# Designing a minibinder against carnosine N-methyltransferase

## The strand and the adjoining surface

This site poses the problem of satisfying exposed backbone hydrogen-bonding groups while covering the largely nonpolar side chains around them. The target is carnosine N-methyltransferase from Bilateria, possibly a single domain of it, and the binder has 67 residues. Structures and outcomes alike are computed rather than measured, with each ranking drawn from a predicted interface.

Target sequence: MGMVLLMVFYESFSFLICYRCSQINAFKLYPWIHQFSNNVRSIDQVRPVYFPDVNPHDLPCNPNFSMTAGDFQEIYTENNSWDCIATCFFIDTAHNILDYVETIWKILKPGGIWINLGPLLYHFENLANELSIEVSYEDLKNVIIQQGFLIEAERDSVRTTYTVNHLSMMKYFYDCTFFVVRKPE

Starting binder: GSPYILEISPDASNAEVVFEIARVKGEVAGLSEDQVRELVGMLARIFGISDEERERAFRRTEEELNS

Computed backbone of the complex, before any changes:
Amino acid sequence: MGMVLLMVFYESFSFLICYRCSQINAFKLYPWIHQFSNNVRSIDQVRPVYFPDVNPHDLPCNPNFSMTAGDFQEIYTENNSWDCIATCFFIDTAHNILDYVETIWKILKPGGIWINLGPLLYHFENLANELSIEVSYEDLKNVIIQQGFLIEAERDSVRTTYTVNHLSMMKYFYDCTFFVVRKPE
Amino acid sequence: GSPYILEISPDASNAEVVFEIARVKGEVAGLSEDQVRELVGMLARIFGISDEERERAFRRTEEELNS
Repeated sequence: MGMVLLMVFYESFSFLICYRCSQINAFKLYPWIHQFSNNVRSIDQVRPVYFPDVNPHDLPCNPNFSMTAGDFQEIYTENNSWDCIATCFFIDTAHNILDYVETIWKILKPGGIWINLGPLLYHFENLANELSIEVSYEDLKNVIIQQGFLIEAERDSVRTTYTVNHLSMMKYFYDCTFFVVRKPE
Repeated sequence: GSPYILEISPDASNAEVVFEIARVKGEVAGLSEDQVRELVGMLARIFGISDEERERAFRRTEEELNS
């Protein structure tokens, strides 16, 4: 498997940065500023996380990956280019999850796979002035099949936790779906 | 939140890909040891790695998640 794209929700940002450039803590980032109600102390909300203050190309970081930020639908426009797409707590960040399914289908090579783990907690649900298309997992699975994907593995109720703020007194438990689907040859 | 994207090098071995996917998913989702073992097992079958490579990938994943 050659070209692999791994897409992850924002709350994992400090993990991803440390994975790429964990050898030097030279930059500041405030990863917990969005968790106002869960902090034990107000200072914990603004606690900095330091990142390397060097060119990432000059570091002996893990040579097997690079990081890109932004909207993947705008970045990845070349059809049939990826052997594997892995999404983790990601697909419910969509305003229209059906557009995500179509985009993933288009940019996967024939014979490529999509591996997903996460809940369907739509981020734009109930937001004023935001379009949000929300479907059940059963409906999502039907759309995936109708697009042409073949289901190779599925688990409906994977109990997980999610938080990147280790100082928070709260952890959230999620019932996630796990699936592996293939774009036919 | 903002989505983040990792591109795994096309030069990575299938065992390295299994490890990278399992580690990221295990960290983000807070998976138990049993869930990580199941995930690595499924990925190992999908990517076609040996039983020795599968066990090594599992151990590396657990070591990273517990560090």

The binder's strand pairs with target residues 4–10 and 64–68, while its first two helices cover the neighboring surface. Each variant is compared with the baseline, the best design so far. All mutations are in the binder.

The first variant combines Tyr4→Ile and Glu7→Gln in the strand with Glu20→Phe in helix 1. Tyr4 lies against target Tyr10, Phe13 and Leu16, while Glu7 and Glu20 hydrogen-bond to target Tyr76 and Asn62, respectively. The variant ranks far worse, and the starting design stays. No reliable pose emerges, so the lost ring and lost carboxylates are only possible causes.

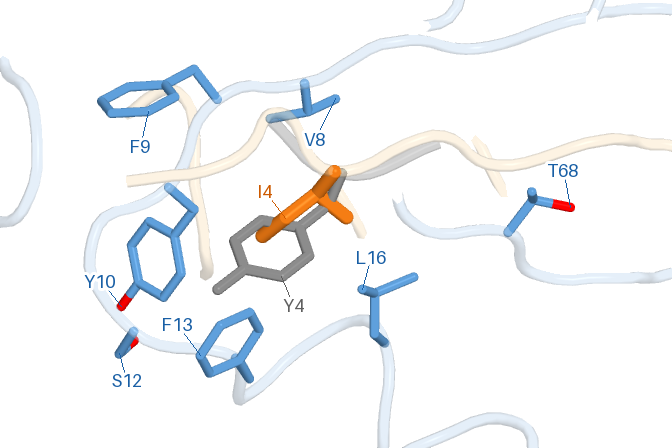
Tyr4→Ile near target Tyr10, Phe13 and Leu16, with the old side chain gray, the new one orange and target residues blue. The close-ups each come from a single predicted structure, whose polar contacts are dashed; the text follows the consensus of the predictions, so the two can differ.

Ser2→Ala in the strand accompanies Lys25→Ala and Glu27→Lys in helix 1. Ser2 pairs with the backbone of target Tyr10, and Glu27 touches target Phe15. Lys25 reaches among target Cys88, Ile115 and Leu117 to hydrogen-bond with the backbone of Thr87 and Ile115. Computed binding rises sharply, and this becomes the baseline. Ala2 keeps the pairing, Ala25 grazes target Cys88 and Leu117, and Lys27 rests against target Tyr10. Removing a charge from a nonpolar recess may outweigh the lost hydrogen bonds, although no mutation is tested alone.

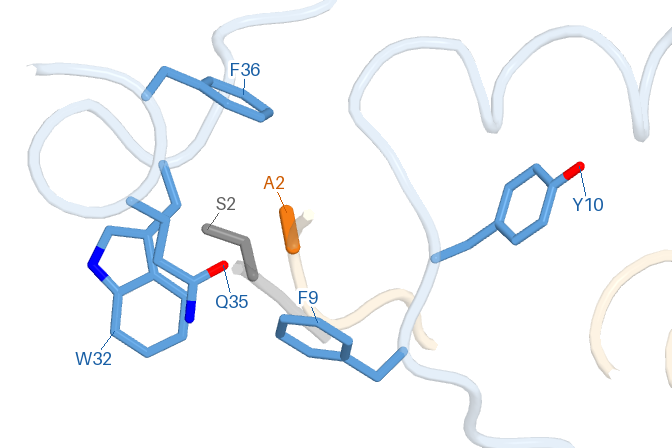
Ser2→Ala beside target Phe9 and Tyr10.

Next come Ile5→Val and Leu6→Tyr in the strand, with Ile46→Glu in helix 2. Ile5 contacts target Leu5, Met7, Thr68, Phe72 and Tyr76; Leu6 meets target Leu6, Phe65 and Met67; and Ile46 covers target Val180. The combination is computed to be strongly unfavorable. Val5 loses target Phe72 and the backbone bond to Thr68, while Tyr6 loses target Phe65 and Met67. Glu46 forms a salt bridge with target Arg182 but approaches the like charge of Glu152. Poorer packing on both faces of the strand probably contributes.

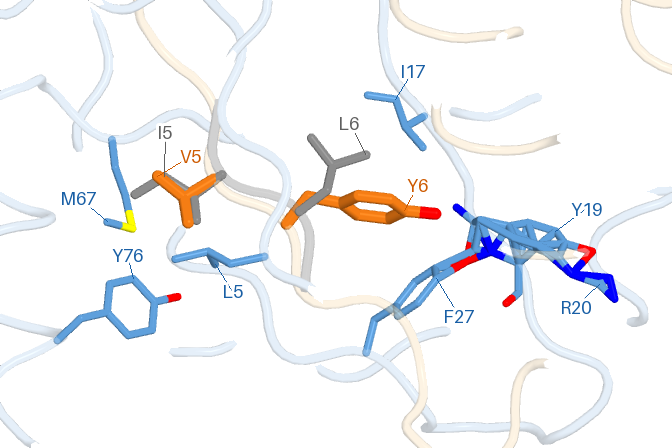
Leu6→Tyr and Ile5→Val near target Leu5, Met67 and Tyr76, with the old binder laid onto the new pose.

Another variant carries Ala2→Ser, Arg23→Lys in helix 1 and Gln35→Asp in helix 2. Ala2 pairs with target Tyr10, Arg23 brushes target Ile17 and Phe65, and Gln35 hydrogen-bonds to the backbone of target Arg159. It ranks much worse. The pose shifts: Ser2 loses its pairing, Lys23 finds no lasting partner, and Asp35 forms a salt bridge with target Arg155. That ion pair apparently cannot offset the displacement.

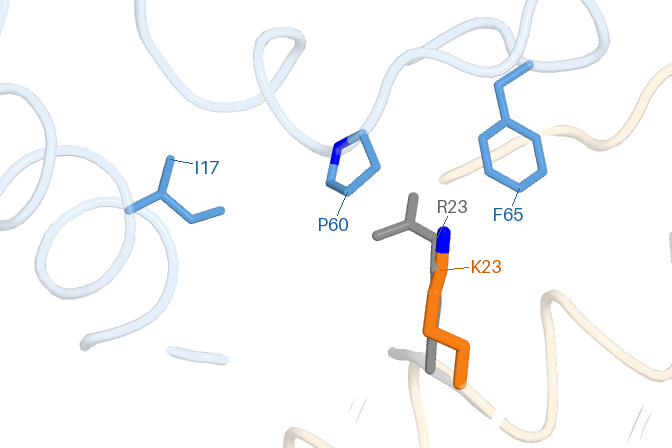
Arg23→Lys near target Ile17, Pro60 and Phe65.

## The helices and the ends of the strand

Arg23→Gln is joined by Leu43→Tyr and Phe47→Val in helix 2. Arg23 lightly contacts target Ile17 and Phe65, Leu43 skims target Ile115, and Phe47 sits against target Met1 and Cys84. Computed binding falls steeply, and the placement becomes uncertain. Valine may leave a gap where the ring lay, while tyrosine may crowd its neighbors.

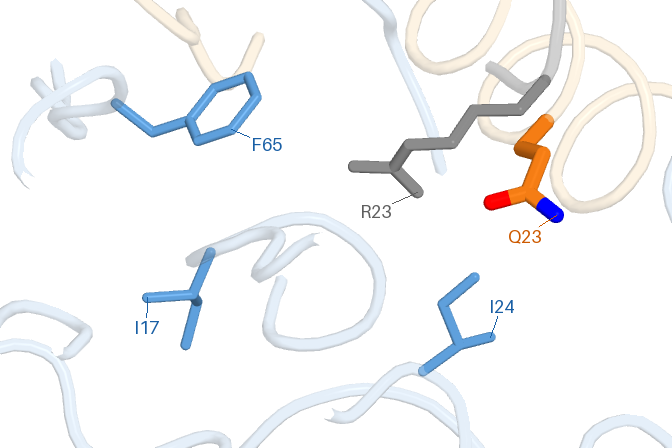
Arg23→Gln near target Ile17, Ile24 and Phe65.

Glu7→Met, Glu20→Gln and Met42→Leu span the strand and both helices. Glu7 hydrogen-bonds to target Tyr76 beside Trp82, Glu20 now lies against target Asn64 and Phe65, and Met42 covers target Phe178. The result ranks far below the baseline, with no dependable pose. Methionine is a poor hydrogen-bond acceptor, which could explain part of the loss.

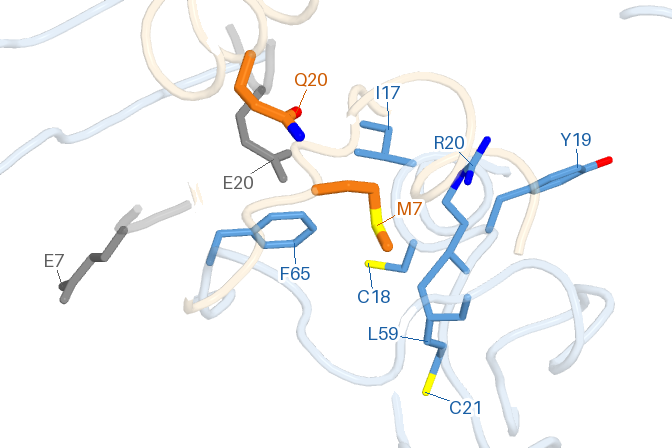
Glu7→Met and Glu20→Gln near target Ile17, Tyr19 and Phe65, with the variant laid onto the baseline pose.

Pro10→Asp, in the loop after the strand, comes with Arg23→Ala and Ala29→Arg in helix 1. Pro10 touches target Met3, and Arg23 brushes target Ile17 and Phe65. Ala29 fits against target Phe89 and Thr160 and shares a backbone hydrogen bond with Thr161. These mutations are computed to be highly unfavorable. Asp10 now meets target Gly2 and Ala23 meets target Tyr19, while Arg29 retains only target Phe89. Binder Val28 and Leu31 also lose contacts, suggesting that the longer side chain unseats the end of the helix.

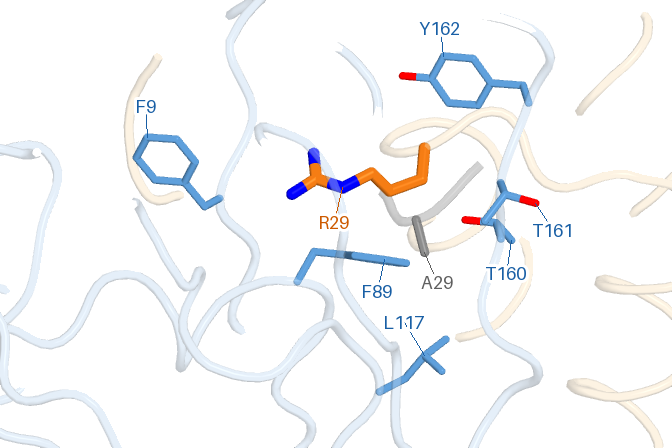
Ala29→Arg among target Phe89, Thr160 and Thr161.

In the following variant, Ala2→Leu and Tyr4→Pro accompany Glu20→Gln. Ala2 and Tyr4 pair with target Tyr10 and Val8, respectively, and Glu20 contacts target Asn64 and Phe65. Computed binding drops heavily, leaving the complex poorly defined. Proline lacks an amide hydrogen and probably interrupts strand pairing.

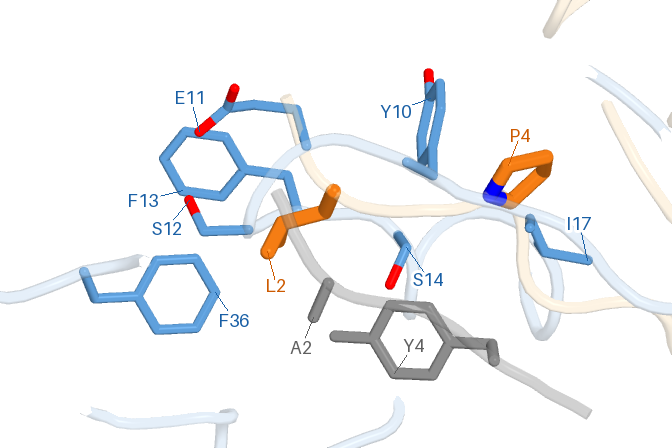
Tyr4→Pro and Ala2→Leu near target Tyr10 and Phe13, with the variant laid onto the baseline pose.

Gly1→Val and Pro3→Leu alter the N-terminus, while Leu43→Phe alters helix 2. Gly1 skims target residues 9–11, Pro3 nestles against target Phe9, Trp32 and Phe90, and Leu43 grazes target Ile115. This variant ranks far worse and cannot be placed reliably. All the replacements are larger, so crowding is plausible but unconfirmed.

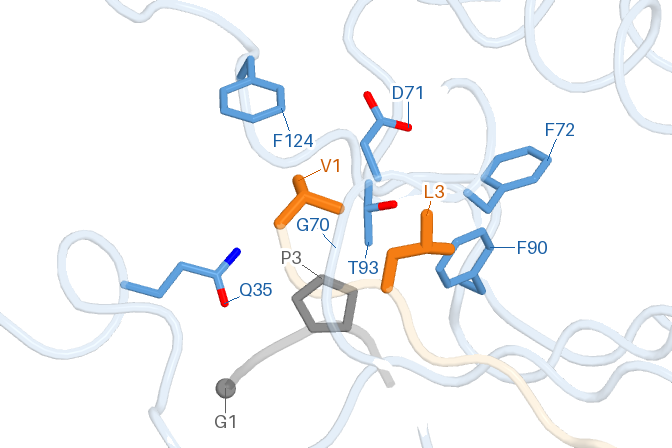
Pro3→Leu and Gly1→Val near target Phe72 and Phe90, with the variant laid onto the baseline pose.

## The turn between the helices

Tyr4→Pro is next combined with Lys27→Arg and, in the turn, Gly30→Asn. Tyr4 pairs with target Val8 and touches Met67, Lys27 leans on target Tyr10, and Gly30 makes a backbone hydrogen bond with target Thr161. The set is computed to be very unfavorable, and no clear binding mode appears. Proline is again a suspect, although the turn may also need glycine's flexibility.

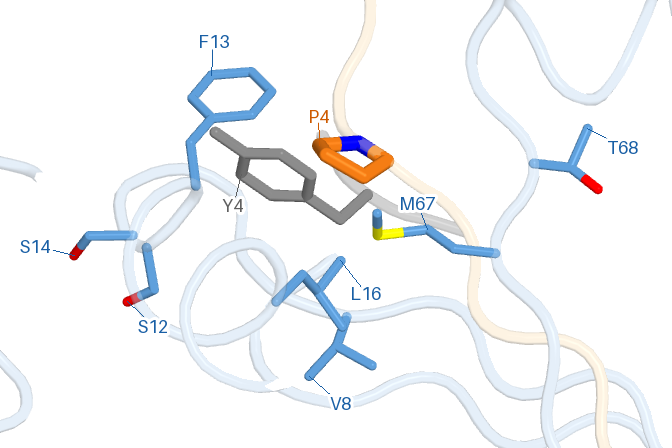
Tyr4→Pro near target Val8, Leu16 and Met67.

Ala12→Val, in the loop before helix 1, is tested with Ala29→Val and Gln35→Pro. Ala12 touches target Asn64, Ala29 meets target Phe89, Thr160 and Thr161, and Gln35 bonds to the backbone of target Arg159. Computed binding goes down sharply, without a trustworthy pose. Valine may be too bulky at position 29, and proline cannot supply glutamine's side-chain hydrogen bond.

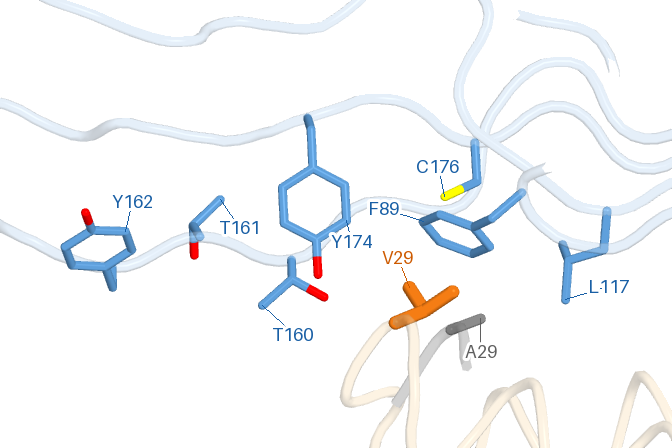
Ala29→Val among target Phe89, Thr160 and Thr161.

A related variant carries Ala12→Val, Glu20→Gln and Ala29→Ile. The first two old residues touch target Asn64, and the third adjoins target Phe89 and Thr160. It too ranks much worse, with its position unresolved. The arginine, valine and isoleucine results all fit a shortage of space at position 29, though each includes other mutations.

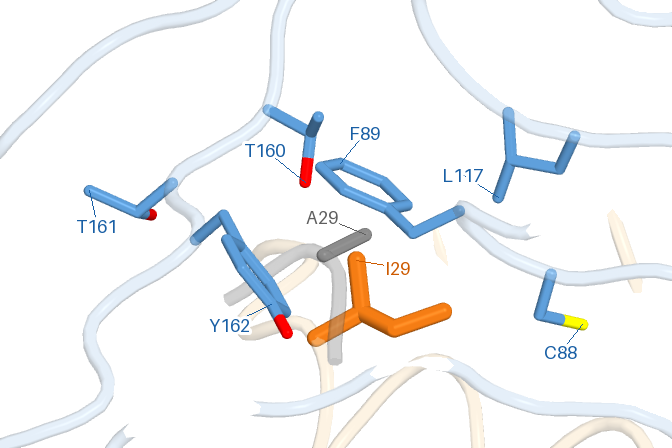
Ala29→Ile near target Phe89, Leu117 and Thr160.

Val28→Asn, Gly30→Asn and Gln35→Leu cluster around the turn. Val28 contacts target Tyr10, Cys88 and Phe89, while Gly30 and Gln35 hydrogen-bond to the backbone of target Thr161 and Arg159, respectively. Together they are computed to be strongly unfavorable, and the pose is indeterminate. The likely mismatch runs both ways: an amide enters a nonpolar patch, and a hydrocarbon replaces a hydrogen-bonding group.

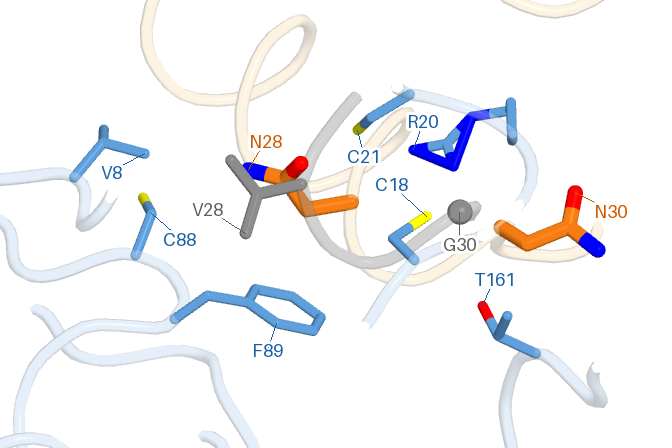
Val28→Asn and Gly30→Asn near target Cys88, Phe89 and Thr161.

## The middle of the strand

Tyr4→Leu, Glu7→Gly and Ile8→Leu all fall within the strand. The old residues pair with target Val8, Ser66 and Val4, respectively, and Glu7 also bonds to target Tyr76. The variant ranks far worse and yields no credible complex. Glycine removes the Tyr76 partner and, together with the loss of β-branched isoleucine, may weaken the strand itself.

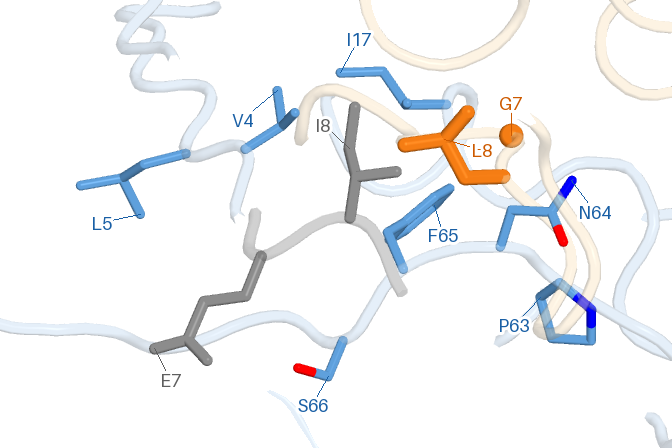
Glu7→Gly and Ile8→Leu near target Val4, Phe65 and Ser66, with the variant laid onto the baseline pose.

Leu6→Trp arrives with Ala12→Lys and Val28→Pro. Leu6 sits among target Leu6, Phe65 and Met67, Ala12 touches target Asn64, and Val28 meets target Tyr10, Cys88 and Phe89. Computed binding falls a long way, and the arrangement is uncertain. Like tyrosine, tryptophan may overfill position 6, while proline could distort helix 1.

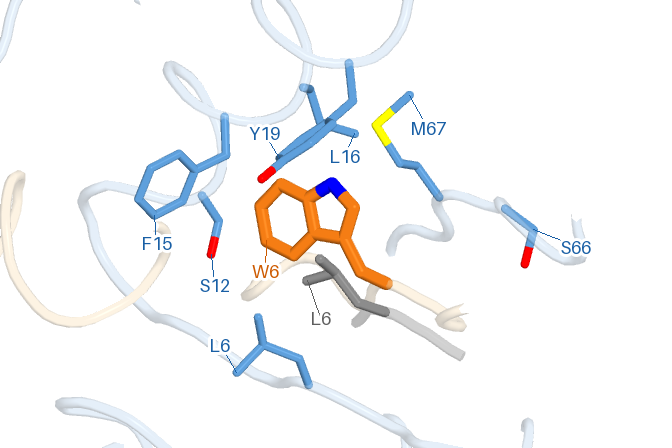
Leu6→Trp near target Leu6, Leu16 and Met67.

Tyr4→Leu and Glu7→Pro are combined with Glu38→Val in helix 2. Tyr4 and Glu7 pair with target Val8 and Ser66, and Glu38 forms a salt bridge with target Arg155. The ranking is much worse, with no settled pose. Interrupted pairing and removal of the ion pair could both contribute.

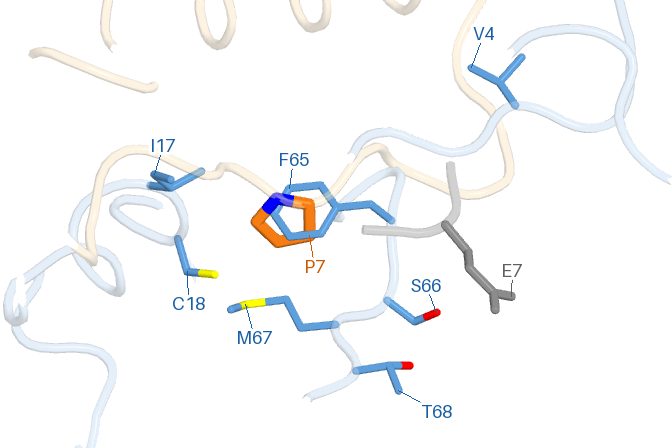
Glu7→Pro near target Phe65, Ser66 and Thr68, with the variant laid onto the baseline pose.

## The face of helix 1 and its neighbors

Ser9→Asn and Asp11→Phe, in the loop after the strand, accompany Ala25→Phe. Ser9 pairs with target Asn64, Asp11 has no persistent partner, and Ala25 only grazes target Cys88 and Leu117. This variant ranks better and becomes the baseline. Asn9 keeps the backbone bond, Phe11 remains without steady contact, and binder Pro3 loses target Phe90. Phe25 reaches target Leu6, Ala86, Thr87, Cys88, Ile115 and Leu117. Filling the former lysine recess with an uncharged ring is the likeliest explanation, although its effect is not isolated.

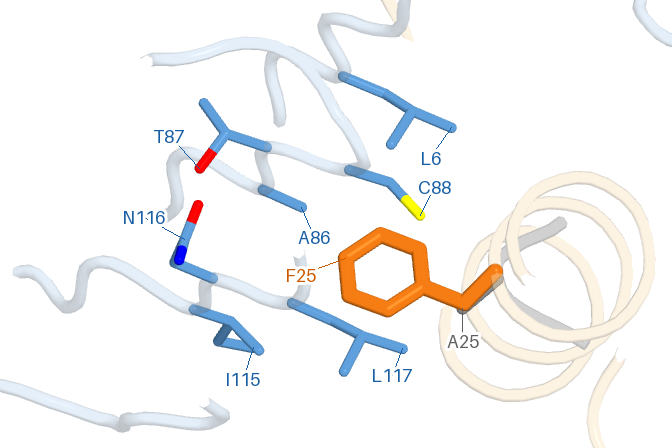
Ala25→Phe among target Leu6, Ala86, Cys88, Ile115 and Leu117.

Glu20→Lys is tested with Leu43→Ile and, in helix 3, Glu64→Gln. Glu20 rests against target Asn64 and Phe65, Leu43 skims target Ile115, and Glu64 brushes target Phe15 and Cys18. Computed binding goes down steeply, so the baseline stands. Lys20 makes only slight contact with target Pro60 and Phe65, whereas Ile43 engages target Ile115 and Phe178 and Gln64 meets target Pro60. Binder Ala2 also loses its pairing with target Tyr10. These losses may outweigh the added contacts, but the balance is unclear.

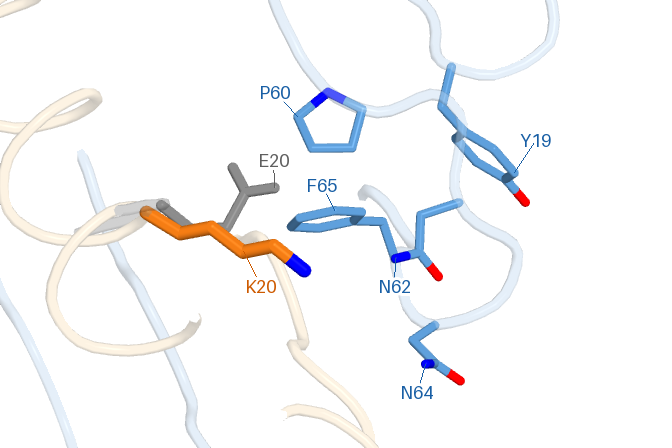
Glu20→Lys near target Pro60, Asn64 and Phe65.

## The assembled interface

The best design carries Ser2→Ala, Ser9→Asn, Asp11→Phe, Lys25→Phe and Glu27→Lys. It ranks far better than the start, and its interface is predicted with confidence.

Final binder: GAPYILEINPFASNAEVVFEIARVFGKVAGLSEDQVRELVGMLARIFGISDEERERAFRRTEEELNS

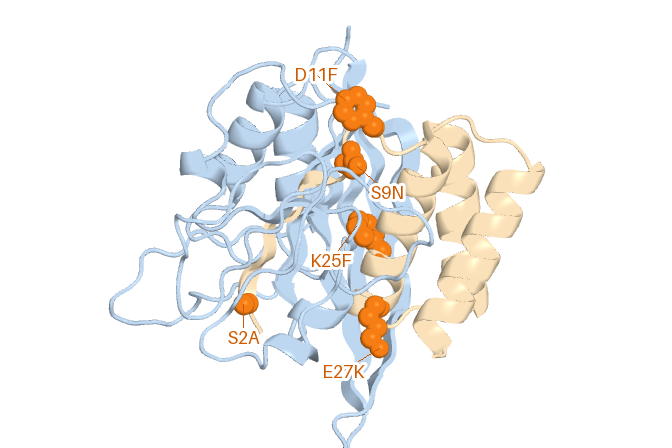
The final complex, with the target pale blue, the binder pale orange and side chains that differ from the start as orange spheres.

Because the mutations come in groups, preferences at single positions remain inferences. The predictions favor an unbroken binder strand from positions 2 to 8, with aromatic Tyr4, aliphatic Ile5, Leu6 and Ile8, and Glu7 to accept a hydrogen bond from target Tyr76. In helix 1, they favor Glu20 beside target Asn64 and Phe65, and an uncharged residue at 25, with phenylalanine filling the recess by target Cys88, Ile115 and Leu117. Nonpolar Val28 and small Ala29 suit target Phe89, with Gly30 completing the turn. Helix 2 supplies Gln35 for the backbone of target Arg159, Glu38 for target Arg155, and hydrophobic residues at 39, 42, 46 and 47.

The same predictions argue against proline or glycine in the middle of the strand, large rings at position 6, added bulk at 29 and a buried charge at 25. New salt bridges appear to be poor compensation for lost backbone pairing and close nonpolar packing.